Mutating a nanobody against MshI

The target is the agglutinin biogenesis protein MshI from Pseudomonadota, possibly a single domain of it: MFDSAKIPLEVIDIPEMAQRNIAVRLEEPGRGLALLSFDDDSGLLTVTYNGELYLARHLDVGWEQMVNADEAAKQGYFDRITLELQRSLDNIERQFPFISISRLWVTYMPEAEALRAYLASNLYVAVSVLDLNEVFDFSRVPAVGALDNQARFFLTLGASLRHEEIAL

The starting nanobody, numbered sequentially rather than by an antibody scheme: QVKLQESGGGLVQPGGSLRLSCASSVPISSFNGMGWYRQAPGKQRELVAGITRFGTTNYADSVKGRFTISRDDAKNTVFLQMNSLTTEDTAVYYCNARLLLPDRLPNYWGQGTQVTVSS

Here is the predicted structure of the unmutated complex.
């Protein structure tokens, strides 16, 4: 948890906006960006463009299910993720033809590289694993930056990046 | 029922060019996307270039600026123009098409065409 910011509970109840706050740091000028994150039992896909959220899709597959699966079950989870991603990308291109998605980022979690390779082979978009240390400086809170902890702190970090001032 | 047939492969010198074609037995407008993959000996199959039904293209970093994917819906054909070829481009090139169905995303593969770049 960042020491300088305590995030109100109502902000934490909007995970799509927390994820958007991280995604906008990764955007290429004039291009859209897809970001896929995982909690232990669920996933969240967002598409952002010019700092705005255009799509948010929840998935019923989390990193814990993928880590604990044998190879056949893991393949099934990867197929489900791929289907939902392709459906979402198709929807974005149809509804917002001015958005050209530059890259799909997948947040670090166990199996992230296996998933990245699968998605790169099955989607027509470049796919990268996100290491949050490449976006943020965690020198004062190294536990948050540790790869094994990034999935746990992802939405909390995104919520802490809120730029709006609370006025009374 | 869906058949993809590649053509245009062959032997070429470094620095040369080739144009691959992939003809489809069904209208290519029915696919959500089409693309080219390649597999070199001892390596995994990798995406080279893709094009969506809306015309958005993506390329592997190793081929950006040298390769161009395009489609011709009237001919039911997808093309890969390969310029400035190097020996690292030697591989079997496979055409791929994807069809988004309500509950699955089947892939269709061609039989592949060999591209050999040798000095």
């Amino acid at each position: 948890m960042f020491d300088s910011a305590k995030i109100p509970l109502e902000v934490i109840d909007i995970p799509e906006m927390a994820q958007r706050n991280i995604a906008v740091r990764l955007e290429e000028p004039g291009r859209g960006l897809a970001l896929l994150s995982f909690d232990d039992d669920s996933g969240l896909l967002t598409v952002t463009y010019n700092g705005e959220l255009y799509l948010a899709r929840h998935l019923d597959v989390g990193w814990e299910q993928m880590v604990n699966a044998d190879e056949a079950a893991k393949q099934g989870y990867f197929d489900r993720i791929t289907l939902e991603l392709q459906r979402s990308l198709d929807n974005i291109e149809r509804q917002f033809p001015f958005i050209s998605i530059s890259r799909l980022w997948v947040t670090y979690m166990p199996e992230a590289e296996a998933l990245r390779a699968y998605l790169a082979s099955n989607l027509y978009v470049a796919v990268s694993v996100l290491d949050l240390n490449e976006v943020f400086d965690f020198s004062r809170v190294p536990a948050v930056g540790a790869l094994d902890n990034q999935a746990r702190f992802f939405l909390t970090l995104g919520a802490s990046l809120r730029h709006e001032e609370i006025a009374l | 029922q869906v058949k993809l047939q590649e053509s245009g492969g062959g032997l070429v010198q470094p620095g040369g060019s080739l144009r691959l074609s992939c003809a489809s037995s069904v209208p290519i407008s029915s696919f959500n996307g089409m693309g080219w993959y390649r597999q070199a000996p001892g390596k995994q199959r990798e995406l080279v270039a893709g094009i969506t039904r809306f015309g958005t293209t993506n390329y592997a970093d190793s081929v950006k600026g040298r390769f161009t994917i395009s489609r011709d819906d009237a001919k039911n054909t997808v093309f890969l123009q390969m310029n400035s070829l190097t020996t690292e481009d030697t591989a079997v090139y496979y055409c791929n098409a994807r069809l988004l169905l309500p509950d699955r995303l089947p892939n269709y593969w061609g039989q592949g065409t060999q591209v050999t770049v040798s000095s």

All the structures and binding outcomes that follow are computed predictions, and none has been measured.

What happens if the starting nanobody takes two mutations in CDR3, R98Y and L105M?

Prediction: The modelled interaction gets much stronger. Arg98 hydrogen-bonds to the backbone of target Asn122 and rests against Asn122 and Tyr124. Tyr98 keeps the Tyr124 contact and reaches target Gln86, both packing and hydrogen-bonding there, while Met105 lies against Gln86 as the leucine does. Elsewhere, binder Arg45 gains hydrogen bonds to target Ser121, the backbone of binder Thr56 gains one to target Glu93, and binder Asn107 loses its bond to Asn122. A ring bridging Gln86 and Tyr124 plausibly helps, though the two mutations cannot be judged separately. This design becomes the running best.

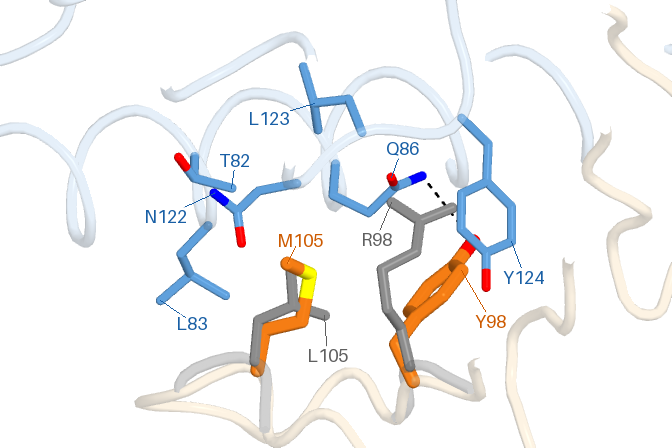
R98Y and L105M near target Gln86, Asn122 and Tyr124, with old side chains gray, new ones orange and target residues blue. The close-ups each come from a single predicted structure, whose polar contacts are dashed; a bond that most other predictions lack is treated as absent in the text.

How does the running best respond to G33I in CDR1?

Prediction: Predicted affinity is far lower. Gly33 only grazes target Tyr124, and with isoleucine there the nanobody cannot be placed reliably on the target. A branched side chain may need more room than this spot offers. Gly33 stays.

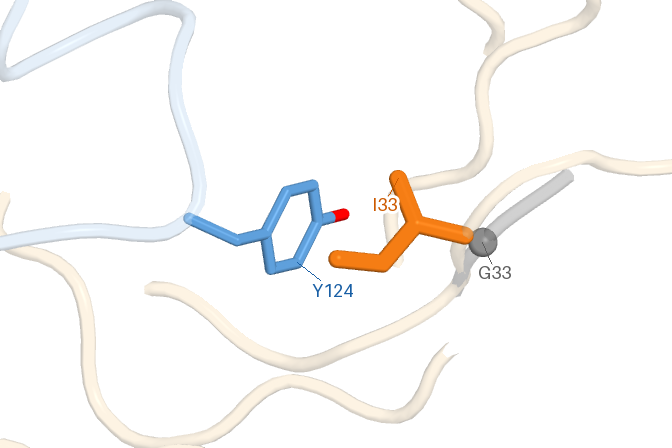
G33I beside target Tyr124.

What about A97V with L101I, two conservative mutations in CDR3?

Prediction: The pair is expected to hurt. Position 97 just brushes target Tyr124 as either alanine or valine, and position 101 keeps its backbone hydrogen bond to target Arg87. The contacts do not explain the loss, and neither mutation is kept.

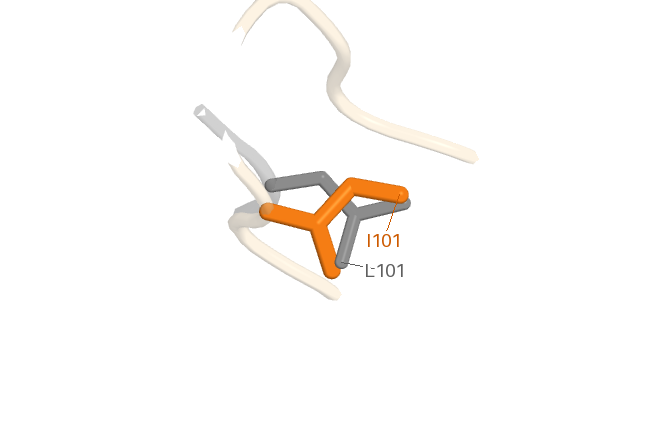
L101I, with no target residue near enough to be drawn.

Does leucine, in G33L, behave differently from isoleucine at that CDR1 position?

Prediction: This design, too, is expected to be a much weaker binder than the running best. The glycine's faint contact with target Tyr124 gives way to a complex with no dependable arrangement. Moving the branch farther from the backbone is no remedy, which suggests that bulk itself is the trouble.

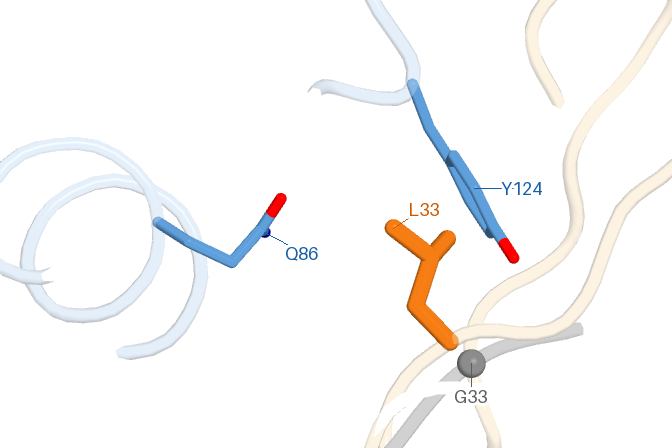
G33L laid onto the earlier design's pose, near target Gln86 and Tyr124.

What follows from M34A in CDR1 together with L100N in CDR3?

Prediction: The modelled interaction gets much weaker. Met34 hardly meets target Tyr124, whereas Leu100 lies against target Gln86 and Asp90. The mutant has no trustworthy pose from which to read new contacts. Asparagine may cover the target helix less well, and alanine may leave a hollow in the nanobody's own fold, so either could be responsible. Both are dropped.

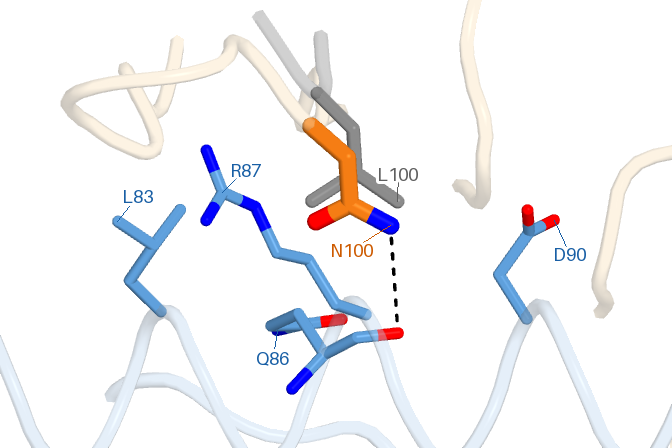
L100N with target Leu83, Gln86, Arg87 and Asp90.

Suppose CDR2 takes F54R and CDR3 takes M105W. Which way does the design move?

Prediction: Predicted affinity is lower. In the running best, Phe54 packs against target Glu93 and Arg94, and Met105 against target Gln86. The mutant docks differently. Arg54 forms a salt bridge with target Glu52 and a hydrogen bond to the backbone of target Gly51, close to the like charge of target Arg20. Trp105 settles against target Leu55, Arg57, Asn91 and Phe96. Attractive as some of these contacts look, they belong to another pose and say little about either mutation at the original site. The running best stands.

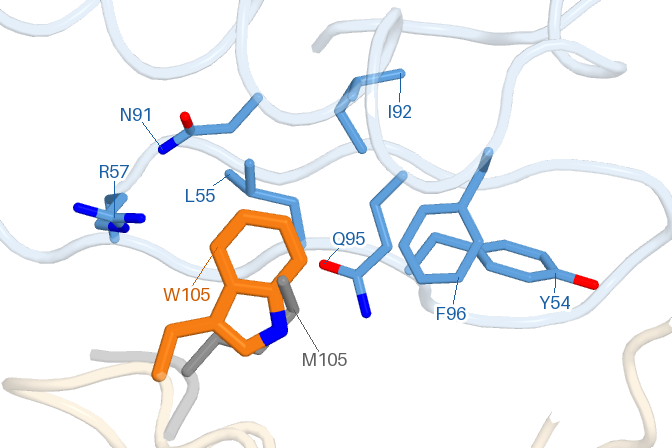
M105W, with the old binder laid onto the new pose, near target Leu55, Arg57, Asn91 and Phe96.

What do G35M in CDR1 and A97K in CDR3 do together?

Prediction: They are expected to hurt badly. Gly35 hydrogen-bonds through its backbone to target Tyr124, and Ala97 lies at the edge of the same residue. With two long side chains in their place, no reliable complex emerges. Crowding around the tyrosine or a poorly accommodated lysine charge could account for this, and the design is set aside.

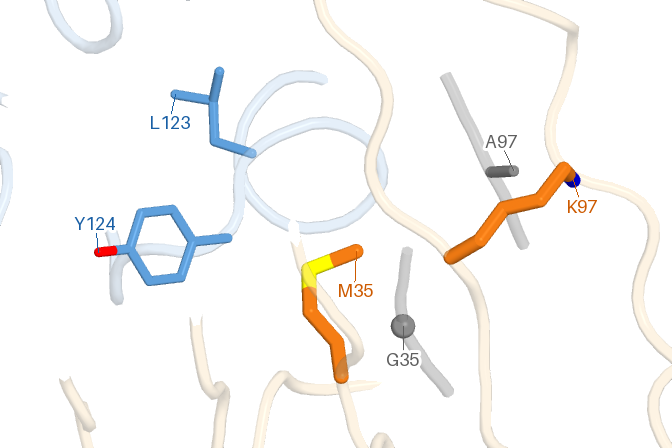
G35M and A97K near target Leu123 and Tyr124.

How does a design with T56V in CDR2 and L100K in CDR3 fare?

Prediction: It is expected to be a far weaker binder. Thr56 packs against target Glu93 and hydrogen-bonds to it through both side chain and backbone, while Leu100 covers target Gln86 and Asp90. The mutant's placement is uncertain, so only chemistry can suggest why. Valine has threonine's shape without its hydroxyl, and lysine, although it might pair with Asp90, would also bring positive charge near target Arg87. Neither is carried forward.

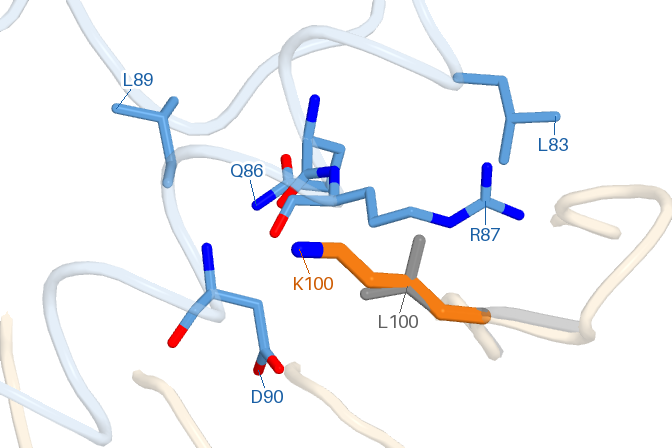
L100K laid onto the earlier design's pose, near target Gln86, Arg87 and Asp90.

What is the effect of N32G in CDR1 with P102T in CDR3?

Prediction: The modelled interaction gets weaker. Asn32 has only a glancing contact with target Asp90 in the running best, and Gly32 has no consistent partner. Thr102 retains the proline's backbone hydrogen bond to target Arg87. The contacts change too little to explain much, although both mutations could loosen their loops and make them costlier to order on binding. The running best is unchanged.

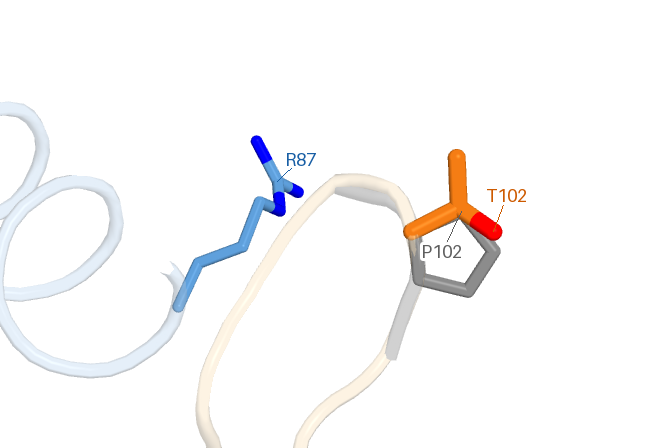
P102T beside target Arg87.

What should we expect from T57I alone, in CDR2?

Prediction: It is expected to help. Neither Thr57 nor Ile57 makes a lasting contact with the target, so the contacts offer no explanation. Isoleucine might steady the strand that carries binder Thr56 and Asn58, both of which reach the target, but that is conjecture. T57I joins R98Y and L105M in the running best.

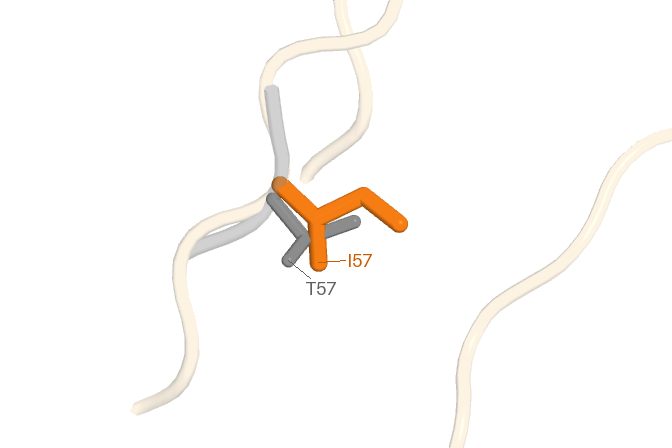
T57I, with no target residue close enough to appear.

Where do G35Y in CDR1 and G50D in CDR2 take this running best?

Prediction: Predicted affinity is much lower. Gly35 offers its backbone to target Tyr124 for a hydrogen bond, and Gly50 lightly borders that tyrosine. Once both are replaced, the nanobody finds no convincing position. The glycines probably leave space for the target's ring, which another ring or a carboxylate would invade. Both glycines stay.

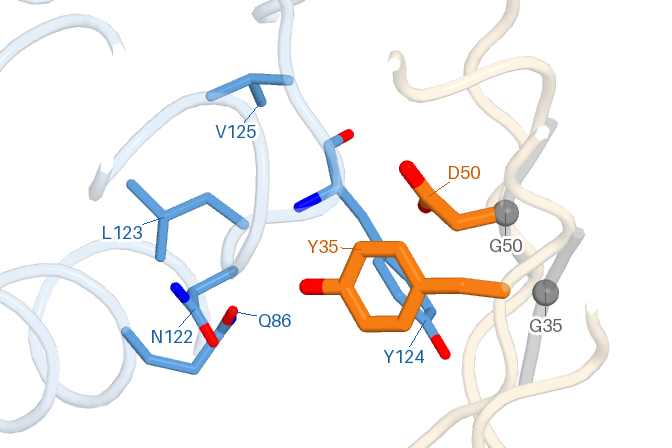
G35Y and G50D laid onto the earlier design's pose, near target Leu123, Tyr124 and Val125.

And if G35E is paired with F54W?

Prediction: This design is expected to be a much weaker binder. It yields no credible pose in which to follow the bond from Gly35 to target Tyr124, or the packing of position 54 against target Glu93 and Arg94. Tryptophan may contribute, but the recurring losses when Gly35 is replaced make glutamate the likelier cause. Neither is retained.

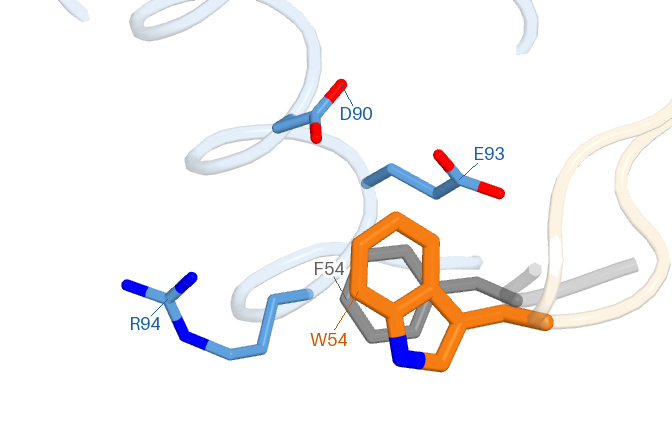
F54W laid onto the earlier design's pose, with target Asp90, Glu93 and Arg94.

What comes of G33A in CDR1 with I51L in CDR2?

Prediction: The combination is expected to hurt. Ala33 packs against target Tyr124, which the glycine only skims, and position 51 stays at that tyrosine's margin. Binder Asn96 also gains packing against Tyr124, while binder Thr56 loses its packing against target Glu93. Even a methyl group may shift the fit, trading one contact for another, though I51L could be involved as well. The running best remains.

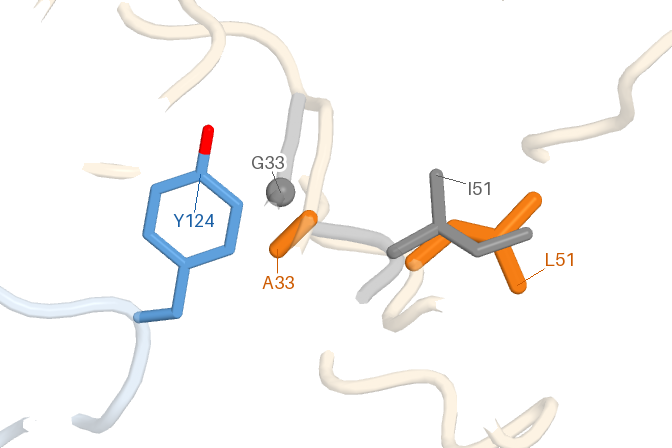
G33A and I51L around target Tyr124.

What does an added hydroxyl do in F54Y?

Prediction: Predicted affinity is about the same. Tyr54 lies against target Glu93 and Arg94 just as Phe54 does, and the hydroxyl picks up no hydrogen bond to the target. The two rings appear to do the same job, and the running best keeps phenylalanine.

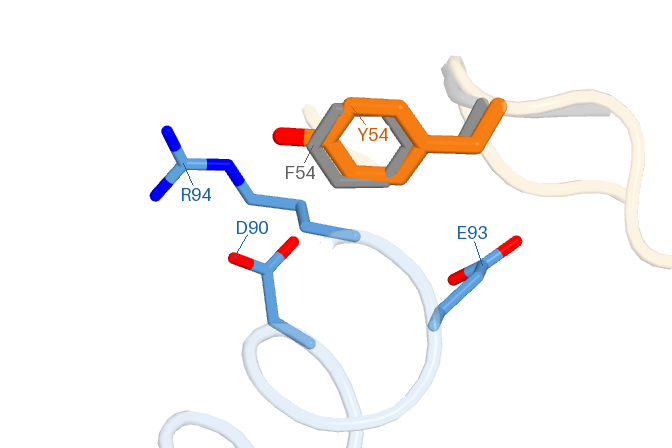
F54Y with target Asp90, Glu93 and Arg94.

How does G33L perform when G50A accompanies it?

Prediction: The modelled interaction gets far weaker. Both glycines sit at the fringe of target Tyr124, and the mutant has no well-defined binding position. G33L alone already brings a large loss, so this shows only that G50A does not rescue it. The pair is discarded.

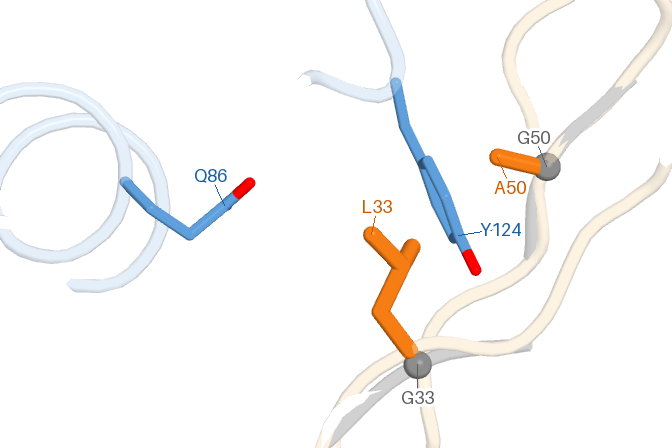
G33L and G50A laid onto the earlier design's pose, near target Gln86 and Tyr124.

What about G35D in CDR1 combined with P102T in CDR3?

Prediction: These mutations are expected to hurt greatly. The original residues both hydrogen-bond through their backbones, Gly35 to target Tyr124 and Pro102 to target Arg87, and the mutant cannot be docked with any assurance. Since Thr102 preserves its bond in the earlier design with N32G, where the loss is milder, suspicion falls mainly on an aspartate crowding Tyr124. Neither mutation is adopted.

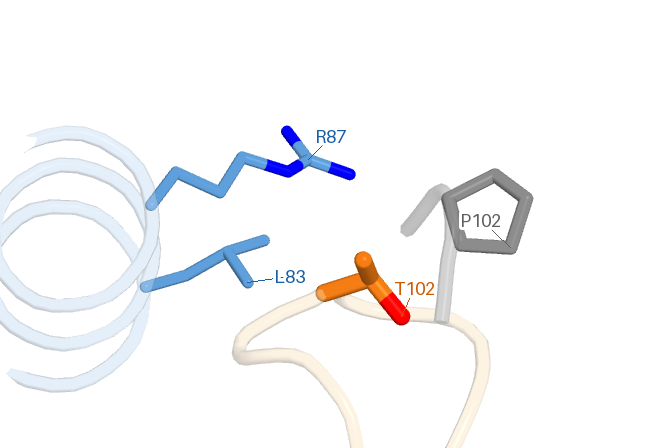
P102T laid onto the earlier design's pose, near target Leu83 and Arg87.

What happens when F54R in CDR2 comes with N96H in CDR3?

Prediction: The design is expected to be a stronger binder. Arg54 keeps the phenylalanine's packing against target Glu93 and Arg94 and adds salt bridges to target Asp90 and Glu93, despite the like charge of Arg94 nearby. Asn96 hydrogen-bonds to target Tyr124 through both backbone and side chain; His96 gives up the backbone bond, keeps a side-chain bond and packs against the tyrosine. Binder Thr56 loses its backbone bond to Glu93. Charge pairing and ring packing may each contribute, but neither mutation is tested alone, and the loss when F54R accompanies M105W suggests that context matters. Both enter the running best.

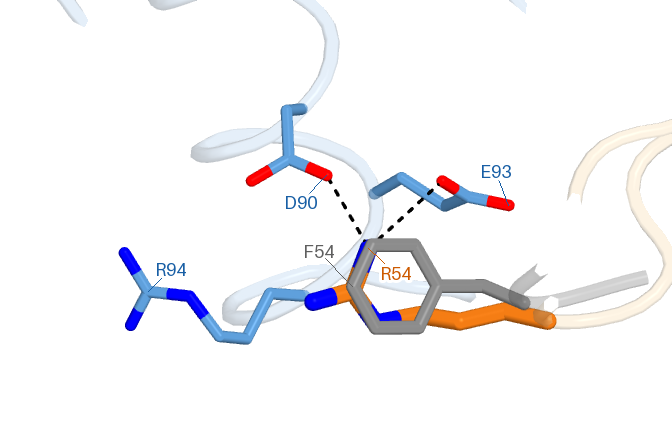
F54R with target Asp90, Glu93 and Arg94.

That design is the best overall, carrying F54R, T57I, N96H, R98Y and L105M. Its predicted affinity is far higher than that of the starting nanobody, and its interface is modelled with confidence.

Its sequence: QVKLQESGGGLVQPGGSLRLSCASSVPISSFNGMGWYRQAPGKQRELVAGITRRGTINYADSVKGRFTISRDDAKNTVFLQMNSLTTEDTAVYYCHAYLLLPDRMPNYWGQGTQVTVSS

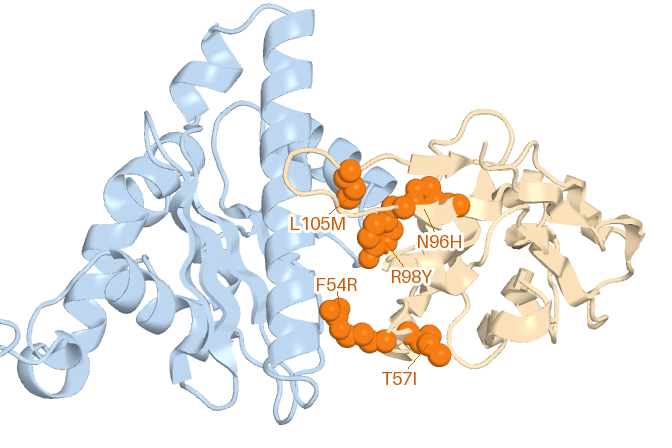
The whole final complex, with the target pale blue, the binder pale orange and side chains that differ from the start as orange spheres.

What, then, does MshI want from a binder? Above all, the predictions favor room for target Tyr124. They favor glycine at binder positions 33, 35 and probably 50, with Tyr37, Leu47, His96 and Tyr98 packing around the ring, and Gly35, Asn58 and His96 supplying hydrogen bonds to that residue.

Along the target helix from Gln86 to Arg94, they favor tyrosine at binder position 98 and nonpolar side chains at 100 and 105 against Gln86, while the backbone at 101 and 102 holds target Arg87. Target Glu93 is suited by hydroxyls at binder positions 52 and 56. Position 54 can pack there with a ring, but the best design, which also has His96, uses arginine to pair with Asp90 and Glu93. In the framework, binder Gln44 and Arg45 bond to target Ser121, and binder Asp61 pairs with target Arg103. Isoleucine is preferred at 57 without any steady contact.

The predictions disfavor bulk at position 33 and every design that replaces Gly35, Gly50 or Leu100, although those three change only alongside other mutations. They also caution against choosing a design for its new contacts alone, since these can come with a different pose or a loss elsewhere.